Q: What is the target?

A: It is a short-chain alcohol dehydrogenase-like protein from Pseudomonadota, possibly just one domain of it.

Q: These are the starting sequences.

Target: MFDLSLRLEEAIVLITGGGRGNGASLAHGFAAAGATVIVTDIDLQTASATAKTISDNGGKAHAFPLDICDEAACRSLADHVHPEIGNITALINNAGLLFRAPFASDKSPEQWRRTLAVNVTGMFNTTHAFLPHLKATKGSILNIGSIHSFTSGLASLSSYVTSKGAVLQFTKALASELAADGIRVNGLAPGSFPTAMSEETRQDSSKLQAFLSHVPMGRTGEPHELVGPAVFLTSHLASYITGAMVPVDGGYLTR

Minibinder, 91 residues: MLEKVLEFGLQLYKAINKVFSKEEKLELWKALEEKDPKEASKKFIEKFKELAKKHGIDLPFEAFDNKESRKEIVFIARMALRRFAKELEEE

Folding the sequences together gives this model.
């Protein structure tokens, strides 16, 4: 009959930027769903902490340091993972960074270069390195975009907005090209989560309400609220879904 | 074993990044540039033990006696030193 279970017990899921924030929540969620999770982060200490918590709760996790901007490092990790753990069944491209600065700022050129290097080139590097794994497993890719994949939104985010627009098109391009290999490629477009909101904004009720006035659900998202969509899109339950960037934004993009 | 290997790898990563000097990291990196992977691991282990002793770092080095633990630990070290090596090339 219909099998609505996630069937993730044999899944091997690699998450970039999994040592912190939404990445750590995704790692915990996939592990709770039964997957073996490979937590990577530029900082091994944070990746190891996430992996340790998963293991302490009875899950299966590994941790590795990874600078996704280093193409050779991405390839080396893929070559190491295959014989030691197995071919990954899902790649979660979550690592990214955000700078808030006026376009005219003297820091803008460097922030532009760093933002594209991490959010765009880094995503290419990990995906290219792990493509042999995903071909072997007929696996899937989940790219973490943003509501800014679709709209500019707030001022002082031009490099970030540009990079997330590129992630949207990358998702569509790879979905089309890799479908013949049995590989699905989708994304999430997160909206307003606490880590995207400054401490000053959280502490000031009028600033908080002004911010939330753009969110029909009237609240920020909790990091764990990215887990369900992510697990669904990488599971067999999403077998006919490819090339989709799914908003997880409390309705932000409806207005 | 996997949790113990991860903890050893984390302590090694911290030593490389926070304790060893630029010159000491370069020595470790040069050991890992050996073309033969087995020789690279051997040279790295010998140099790392030497530097650990110099700095008073007490780790259960018998972890290097197990093939699988050795592979994991050396791989983590290589990844940590790659960031340093790339920075050195850009100078």
């Amino acid at each position: 009959m219909f099998d609505l279970s996630l069937r993730l017990e044999e899944a091997i899921v690699l998450i970039t930027g999994g040592g912190r924030g939404n990445g750590a929540s995704l790692a915990h969620g996939f592990a709770a769903a039964g997957a073996t999770v490979i937590v990577t982060d530029i900082d091994l200490q944070t990746a190891s902490a996430t992996a340790k918590t998963i293991s302490d709760n009875g899950g299966k996790a590994h941790a590795f340091p990874l600078d996704i901007c280093d193409e050779a490092a991405c390839r080396s990790l893929a070559d190491h993972v295959h014989p030691e753990i197995g071919n990954i069944t899902a790649l979660i491209n979550n690592a990214g960074l955000l700078f808030r600065a006026p376009f005219a700022s003297d820091k803008s050129p460097e922030q532009w270069r760093r933002t594209l290097a991490v959010n765009v080139t880094g995503m290419f590097n990990t995906t290219h390195a792990f493509l042999p794994h995903l071909k072997a497993t007929k696996g899937s890719i989940l790219n973490i975009g943003s509501i800014h994949s679709f709209t500019s939104g707030l001022a002082s985010l031009s490099s970030y907005v540009t990079s997330k627009g590129a992630v949207l098109q990358f998702t569509k391009a790879l979905a089309s090209e890799l479908a013949a290999d049995g590989i699905r490629v989708n994304g999430l477009a997160p909206g307003s989560f606490p880590t995207a909101m400054s401490e000053e904004t959280r502490q000031d009720s009028s600033k908080l309400q002004a911010f939330l006035s753009h969110v029909p659900m009237g609240r920020t998202g909790e990091p764990h609220e990215l887990v369900g969509p992510a697990v669904f899109l990488t599971s067999h339950l999403a077998s006919y879904i490819t090339g989709a960037m799914v908003p997880v934004d409390g309705g932000y993009l409806t207005r | 074993m996997l949790e113990k290997v991860l903890e050893f790898g984390l302590q090694l990563y911290k030593a490389i990044n926070k304790v060893f000097s630029k010159e000491e990291k370069l020595e470790l990196w040069k050991a890992l540039e050996e073309k033969d992977p087995k020789e690279a691991s051997k040279k790295f282990i010998e140099k790392f033990k030497e530097l650990a002793k110099k700095h008073g770092i007490d780790l259960p080095f018998e972890a290097f006696d197990n093939k699988e633990s050795r592979k994991e630990i050396v791989f983590i070290a290589r990844m940590a030193l790659r960031r340093f090596a790339k920075e050195l090339e850009e100078e």

Where do they meet?

A: Binder helix 1 lies along the target helix bearing Leu44, Ser48, Lys52 and Asp56. Binder helix 5 covers target Phe64 and Pro65, on a strand, and the stretch from Asp70 to Glu84. All structures and binding effects here are computed, and none has been tested experimentally.

Q: The first trial is E68V/K71H, in binder helix 5. Glu68 grazes target Glu84, and Lys71 forms a salt bridge with it. What happens?

A: The variant ranks far lower, with no reliable binding arrangement predicted. Mostly neutral histidine may be a poor substitute for lysine beside an acid, but either mutation could be responsible.

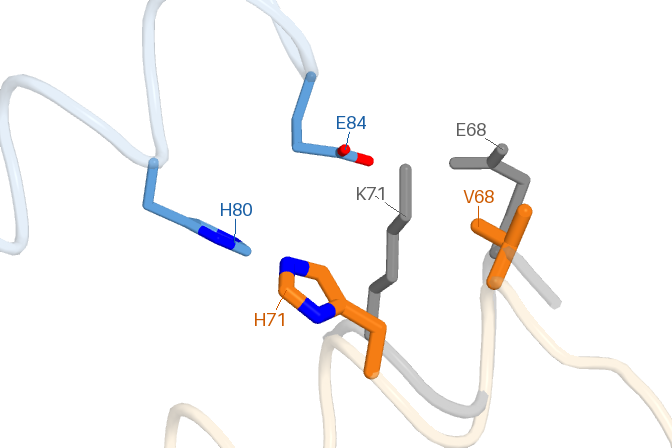
K71H and E68V near target His80 and Glu84, with old side chains gray, new ones orange and target residues blue. The close-ups each come from a single predicted structure, whose polar contacts are dashed; the text counts only contacts that most of the models share.

Q: What about L10F/K86W? Leu10, in helix 1, rests against target Leu44 and Gln45, while Lys86, in helix 5, touches target Asp70.

A: This is predicted to be severely damaging, and the binder's placement becomes uncertain. Phenylalanine may crowd the contact, or tryptophan may suit the acid less than lysine does.

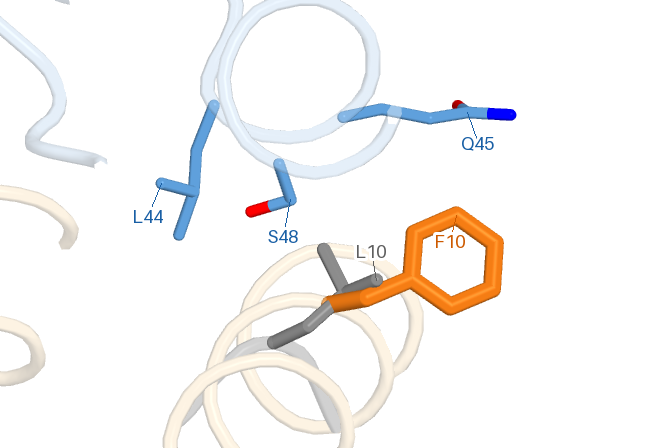
L10F beside target Leu44, Gln45 and Ser48.

Q: K71Q/E72M changes the lysine paired with target Glu84 and the neighboring glutamate, which leans on target Phe64. How does it fare?

A: It ranks much lower, again without a dependable complex. Losing the positive charge at 71 is a plausible cause, though the methionine's effect cannot be separated. The start remains the working design.

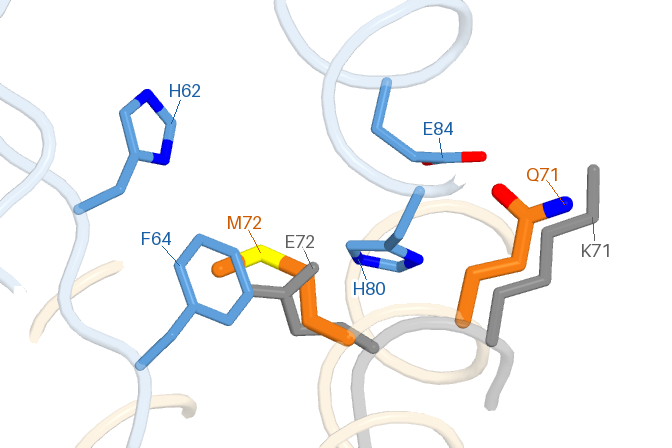
E72M and K71Q with target His62, Phe64, His80 and Glu84.

Q: E7D shortens an acid in helix 1 that has no lasting target contact. What is the result?

A: It ranks higher and enters the working design. Asp7 has no lasting contact here either, and binder Tyr13 and Arg83 lose a hydrogen bond and a packing contact, respectively, with target Ile42. The contacts do not explain the gain.

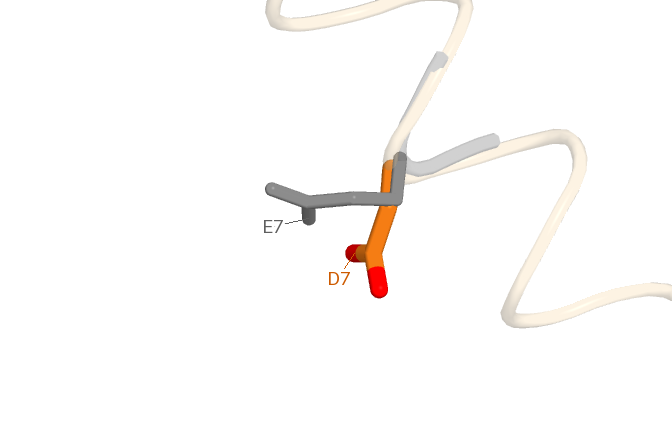
E7D, with no target residue near enough to draw.

Q: Next is M79L/R82A, in helix 5. Met79 touches target Pro65 and Ala73, and Arg82 forms a salt bridge with target Asp70.

A: The prediction is heavy damage. Leu79 reaches only Pro65, and Ala82 makes no persistent contact. Leaving Asp70 without this polar partner probably hurts, but the shorter leucine may contribute.

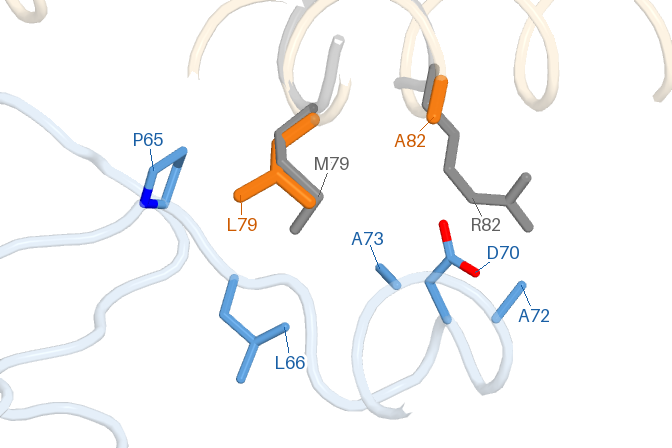
M79L and R82A near target Pro65, Asp70 and Ala73.

Q: And E3S/L6I, in helix 1? In the working design, Glu3 pairs with target Lys52 but sits near the like charge of Asp56, and Leu6 touches target Ala63.

A: The pair ranks far higher and is carried forward. Ser3 hydrogen-bonds to target Asp56 and, through its backbone, to Ser55. Ile6 settles against target Ser48 and Ala51. Binder Met1 now touches target His62 and makes backbone hydrogen bonds with Ser55 and Ala61. Relieved repulsion and altered packing may together seat the binder's N-terminus, so neither mutation gets sole credit.

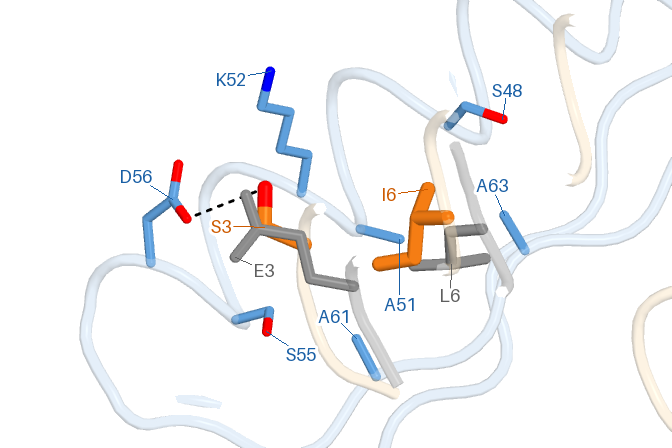
L6I and E3S with target Ser48, Ala51, Lys52, Ser55 and Asp56.

Q: K38E reverses a charge in helix 3, where Lys38 has no regular contact with the target. What follows?

A: The design ranks lower. Glu38 also stays off the target, so the contacts offer no explanation.

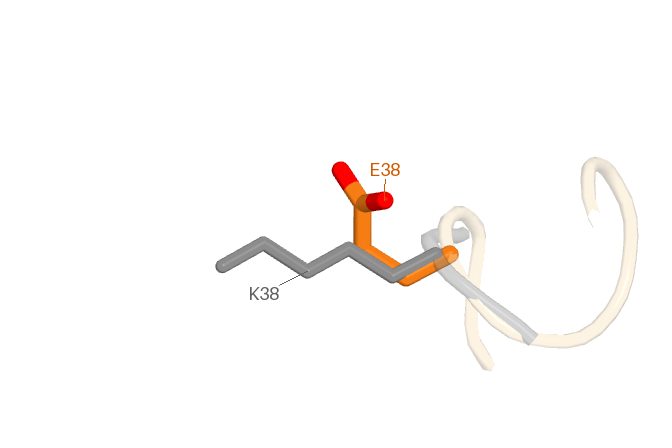
K38E, with no target residue within drawing range.

Q: Consider R78F/R82H, in helix 5. Arg78 has no stable target contact, while Arg82 pairs with target Asp70 and touches Ala72 and Ala73.

A: This is predicted to be advantageous, and both mutations join the working design. Phe78 lies against target Ser76, and His82 hydrogen-bonds to Asp70. The new ring may add useful packing while histidine keeps the acid partnered, although their shares are unknown.

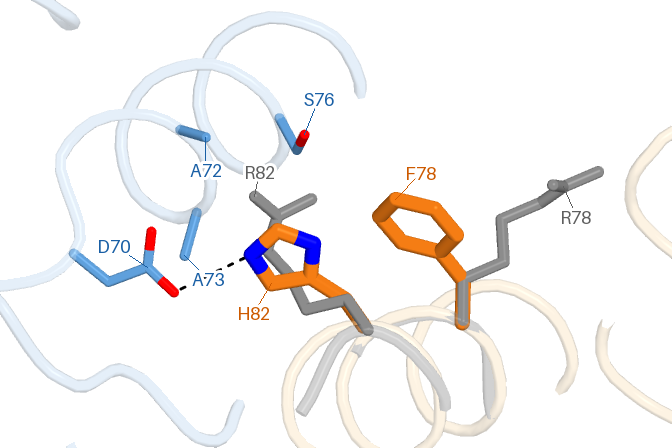
R82H and R78F beside target Asp70, Ala72, Ala73 and Ser76.

Q: What does I6F/D7E do? Ile6 now touches target Ser48, Ala51 and Lys52, and Asp7 has come to form a salt bridge with Lys52.

A: It ranks far lower. Phe6 keeps Ala51 and Lys52 but trades Ser48 for Ala61 and His62. Glu7 has no sustained contact, and binder Met1 loses its hold on Ser55, Ala61 and His62. The ring may displace the N-terminus, and the lost salt bridge could also matter.

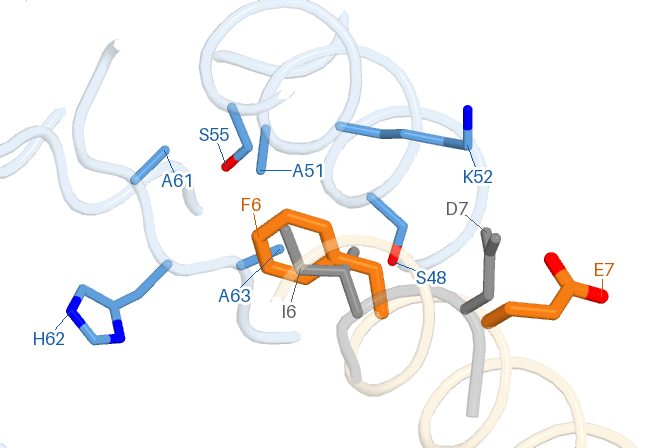
I6F and D7E near target Ser48, Ala51, Lys52, Ala61 and His62.

Q: In Y13N/H82R, the old Tyr13 of helix 1 lies against target Leu44 and Pro65, and His82 hydrogen-bonds to target Asp70. How does it compare?

A: Severe damage is predicted. Arg82 regains its salt bridge, but Asn13 touches only Leu44, and the Met1 contacts disappear. Reduced packing at 13 is a likely cause, though this pair cannot establish that.

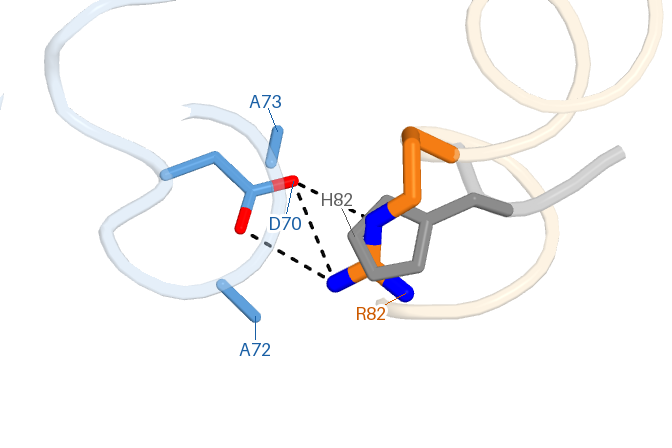
H82R with target Asp70, Ala72 and Ala73.

Q: K71R replaces the lysine that touches target Glu84 and pairs with its charge. What is the effect?

A: It is predicted to be tolerated, ranking about level, and the working design keeps lysine. Arg71 makes the same contact and salt bridge, suggesting that either long, positive side chain serves.

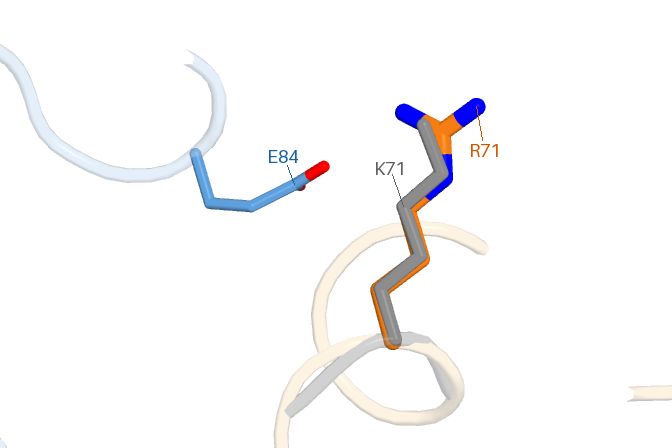
K71R beside target Glu84.

Q: What about Y13N alone, replacing the ring that contacts target Leu44 and Pro65?

A: On its own it ranks much lower. Asn13 keeps Leu44 but misses Pro65. Binder Leu2 picks up target Lys60 and His62, while Met1 again lets go. A small polar side chain apparently cannot cover this hydrophobic patch, which could account for the earlier Y13N/H82R result.

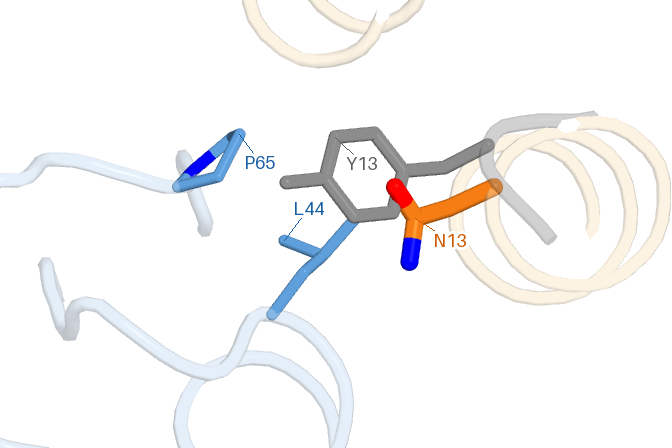
Y13N with target Leu44 and Pro65.

Q: I6S/I76M alters both contacting helices. Ile6 sits against target Ser48, Ala51 and Lys52, and Ile76 against target Phe64. What comes of it?

A: The combination is predicted to be strongly damaging. Met76 keeps Phe64 and adds target Leu44 and Pro65, but Ser6 has no consistent contact and Met1 loses its contacts. Serine is probably too small and polar here, although methionine is not tested separately.

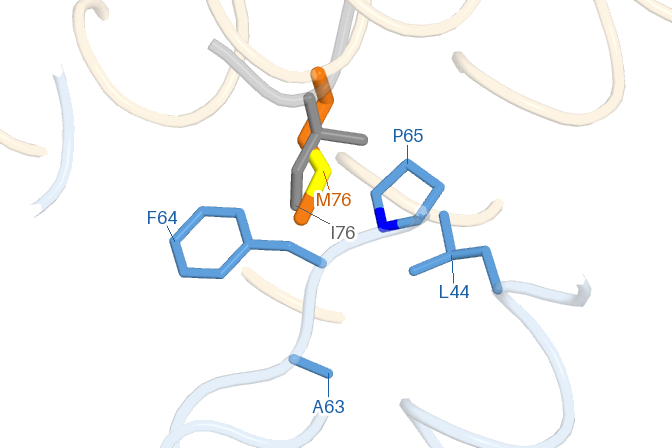
I76M among target Leu44, Ala63, Phe64 and Pro65.

Q: And Y13W/R83I? Tyr13 covers target Leu44 and Pro65, while Arg83, in helix 5, only brushes target Ile42, Pro65 and Asp67.

A: That ranks lower. Trp13 retains both of tyrosine's partners, but Ile83 makes no lasting contact. Binder Ser3 loses its backbone bond to target Ser55, and Phe78 leaves target Ser76. The larger ring may shift the binder, or arginine's light contacts may matter.

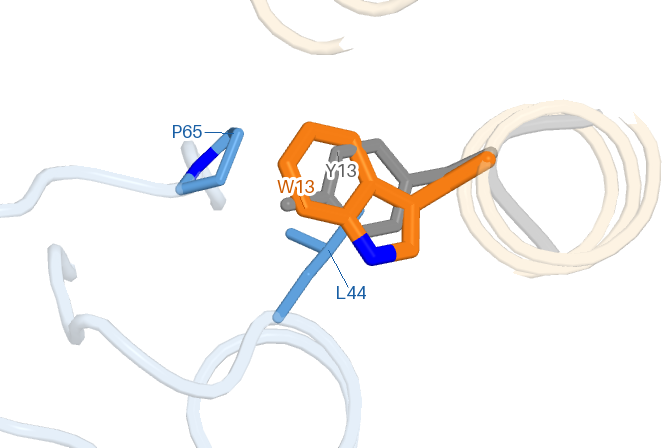
Y13W against target Leu44 and Pro65.

Q: Which design is best overall?

A: The one carrying E3S/L6I/E7D/R78F/R82H, which ranks far higher than the start and has a confidently predicted interface.

Final sequence: MLSKVIDFGLQLYKAINKVFSKEEKLELWKALEEKDPKEASKKFIEKFKELAKKHGIDLPFEAFDNKESRKEIVFIAFMALHRFAKELEEE

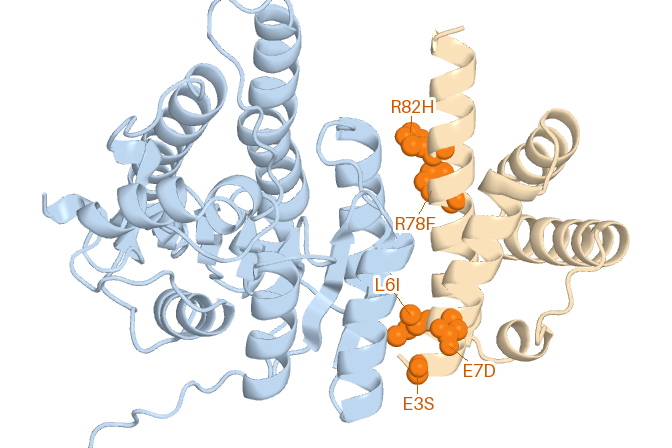
The final complex, with the target pale blue, the binder pale orange and side chains differing from the start as orange spheres.

Q: What does this target want from a binder?

A: In binder helix 1, the predictions favor a small, neutral hydrogen-bonding residue at 3 beside target Asp56, and aspartate at 7 near Lys52. They favor aliphatic side chains at 6 and 10 along the target helix, tyrosine at 13 over Leu44 and Pro65, and room for binder Met1 beside target Ala61.

In helix 5, the best design places hydrophobic Phe75, Ile76, Phe78 and Met79 over target Phe64, Pro65 and Ser76. The predictions favor lysine or arginine at 71 for target Glu84, and polar or positive partners for Asp70, such as binder His82 and Lys86.

They argue against asparagine at 13 and glutamate at 38. With less certainty, because the evidence comes from paired mutations, they also disfavor an acid at 3, serine at 6, bulkier side chains at 6, 10 or 13, and leaving target Asp70 or Glu84 without its partners.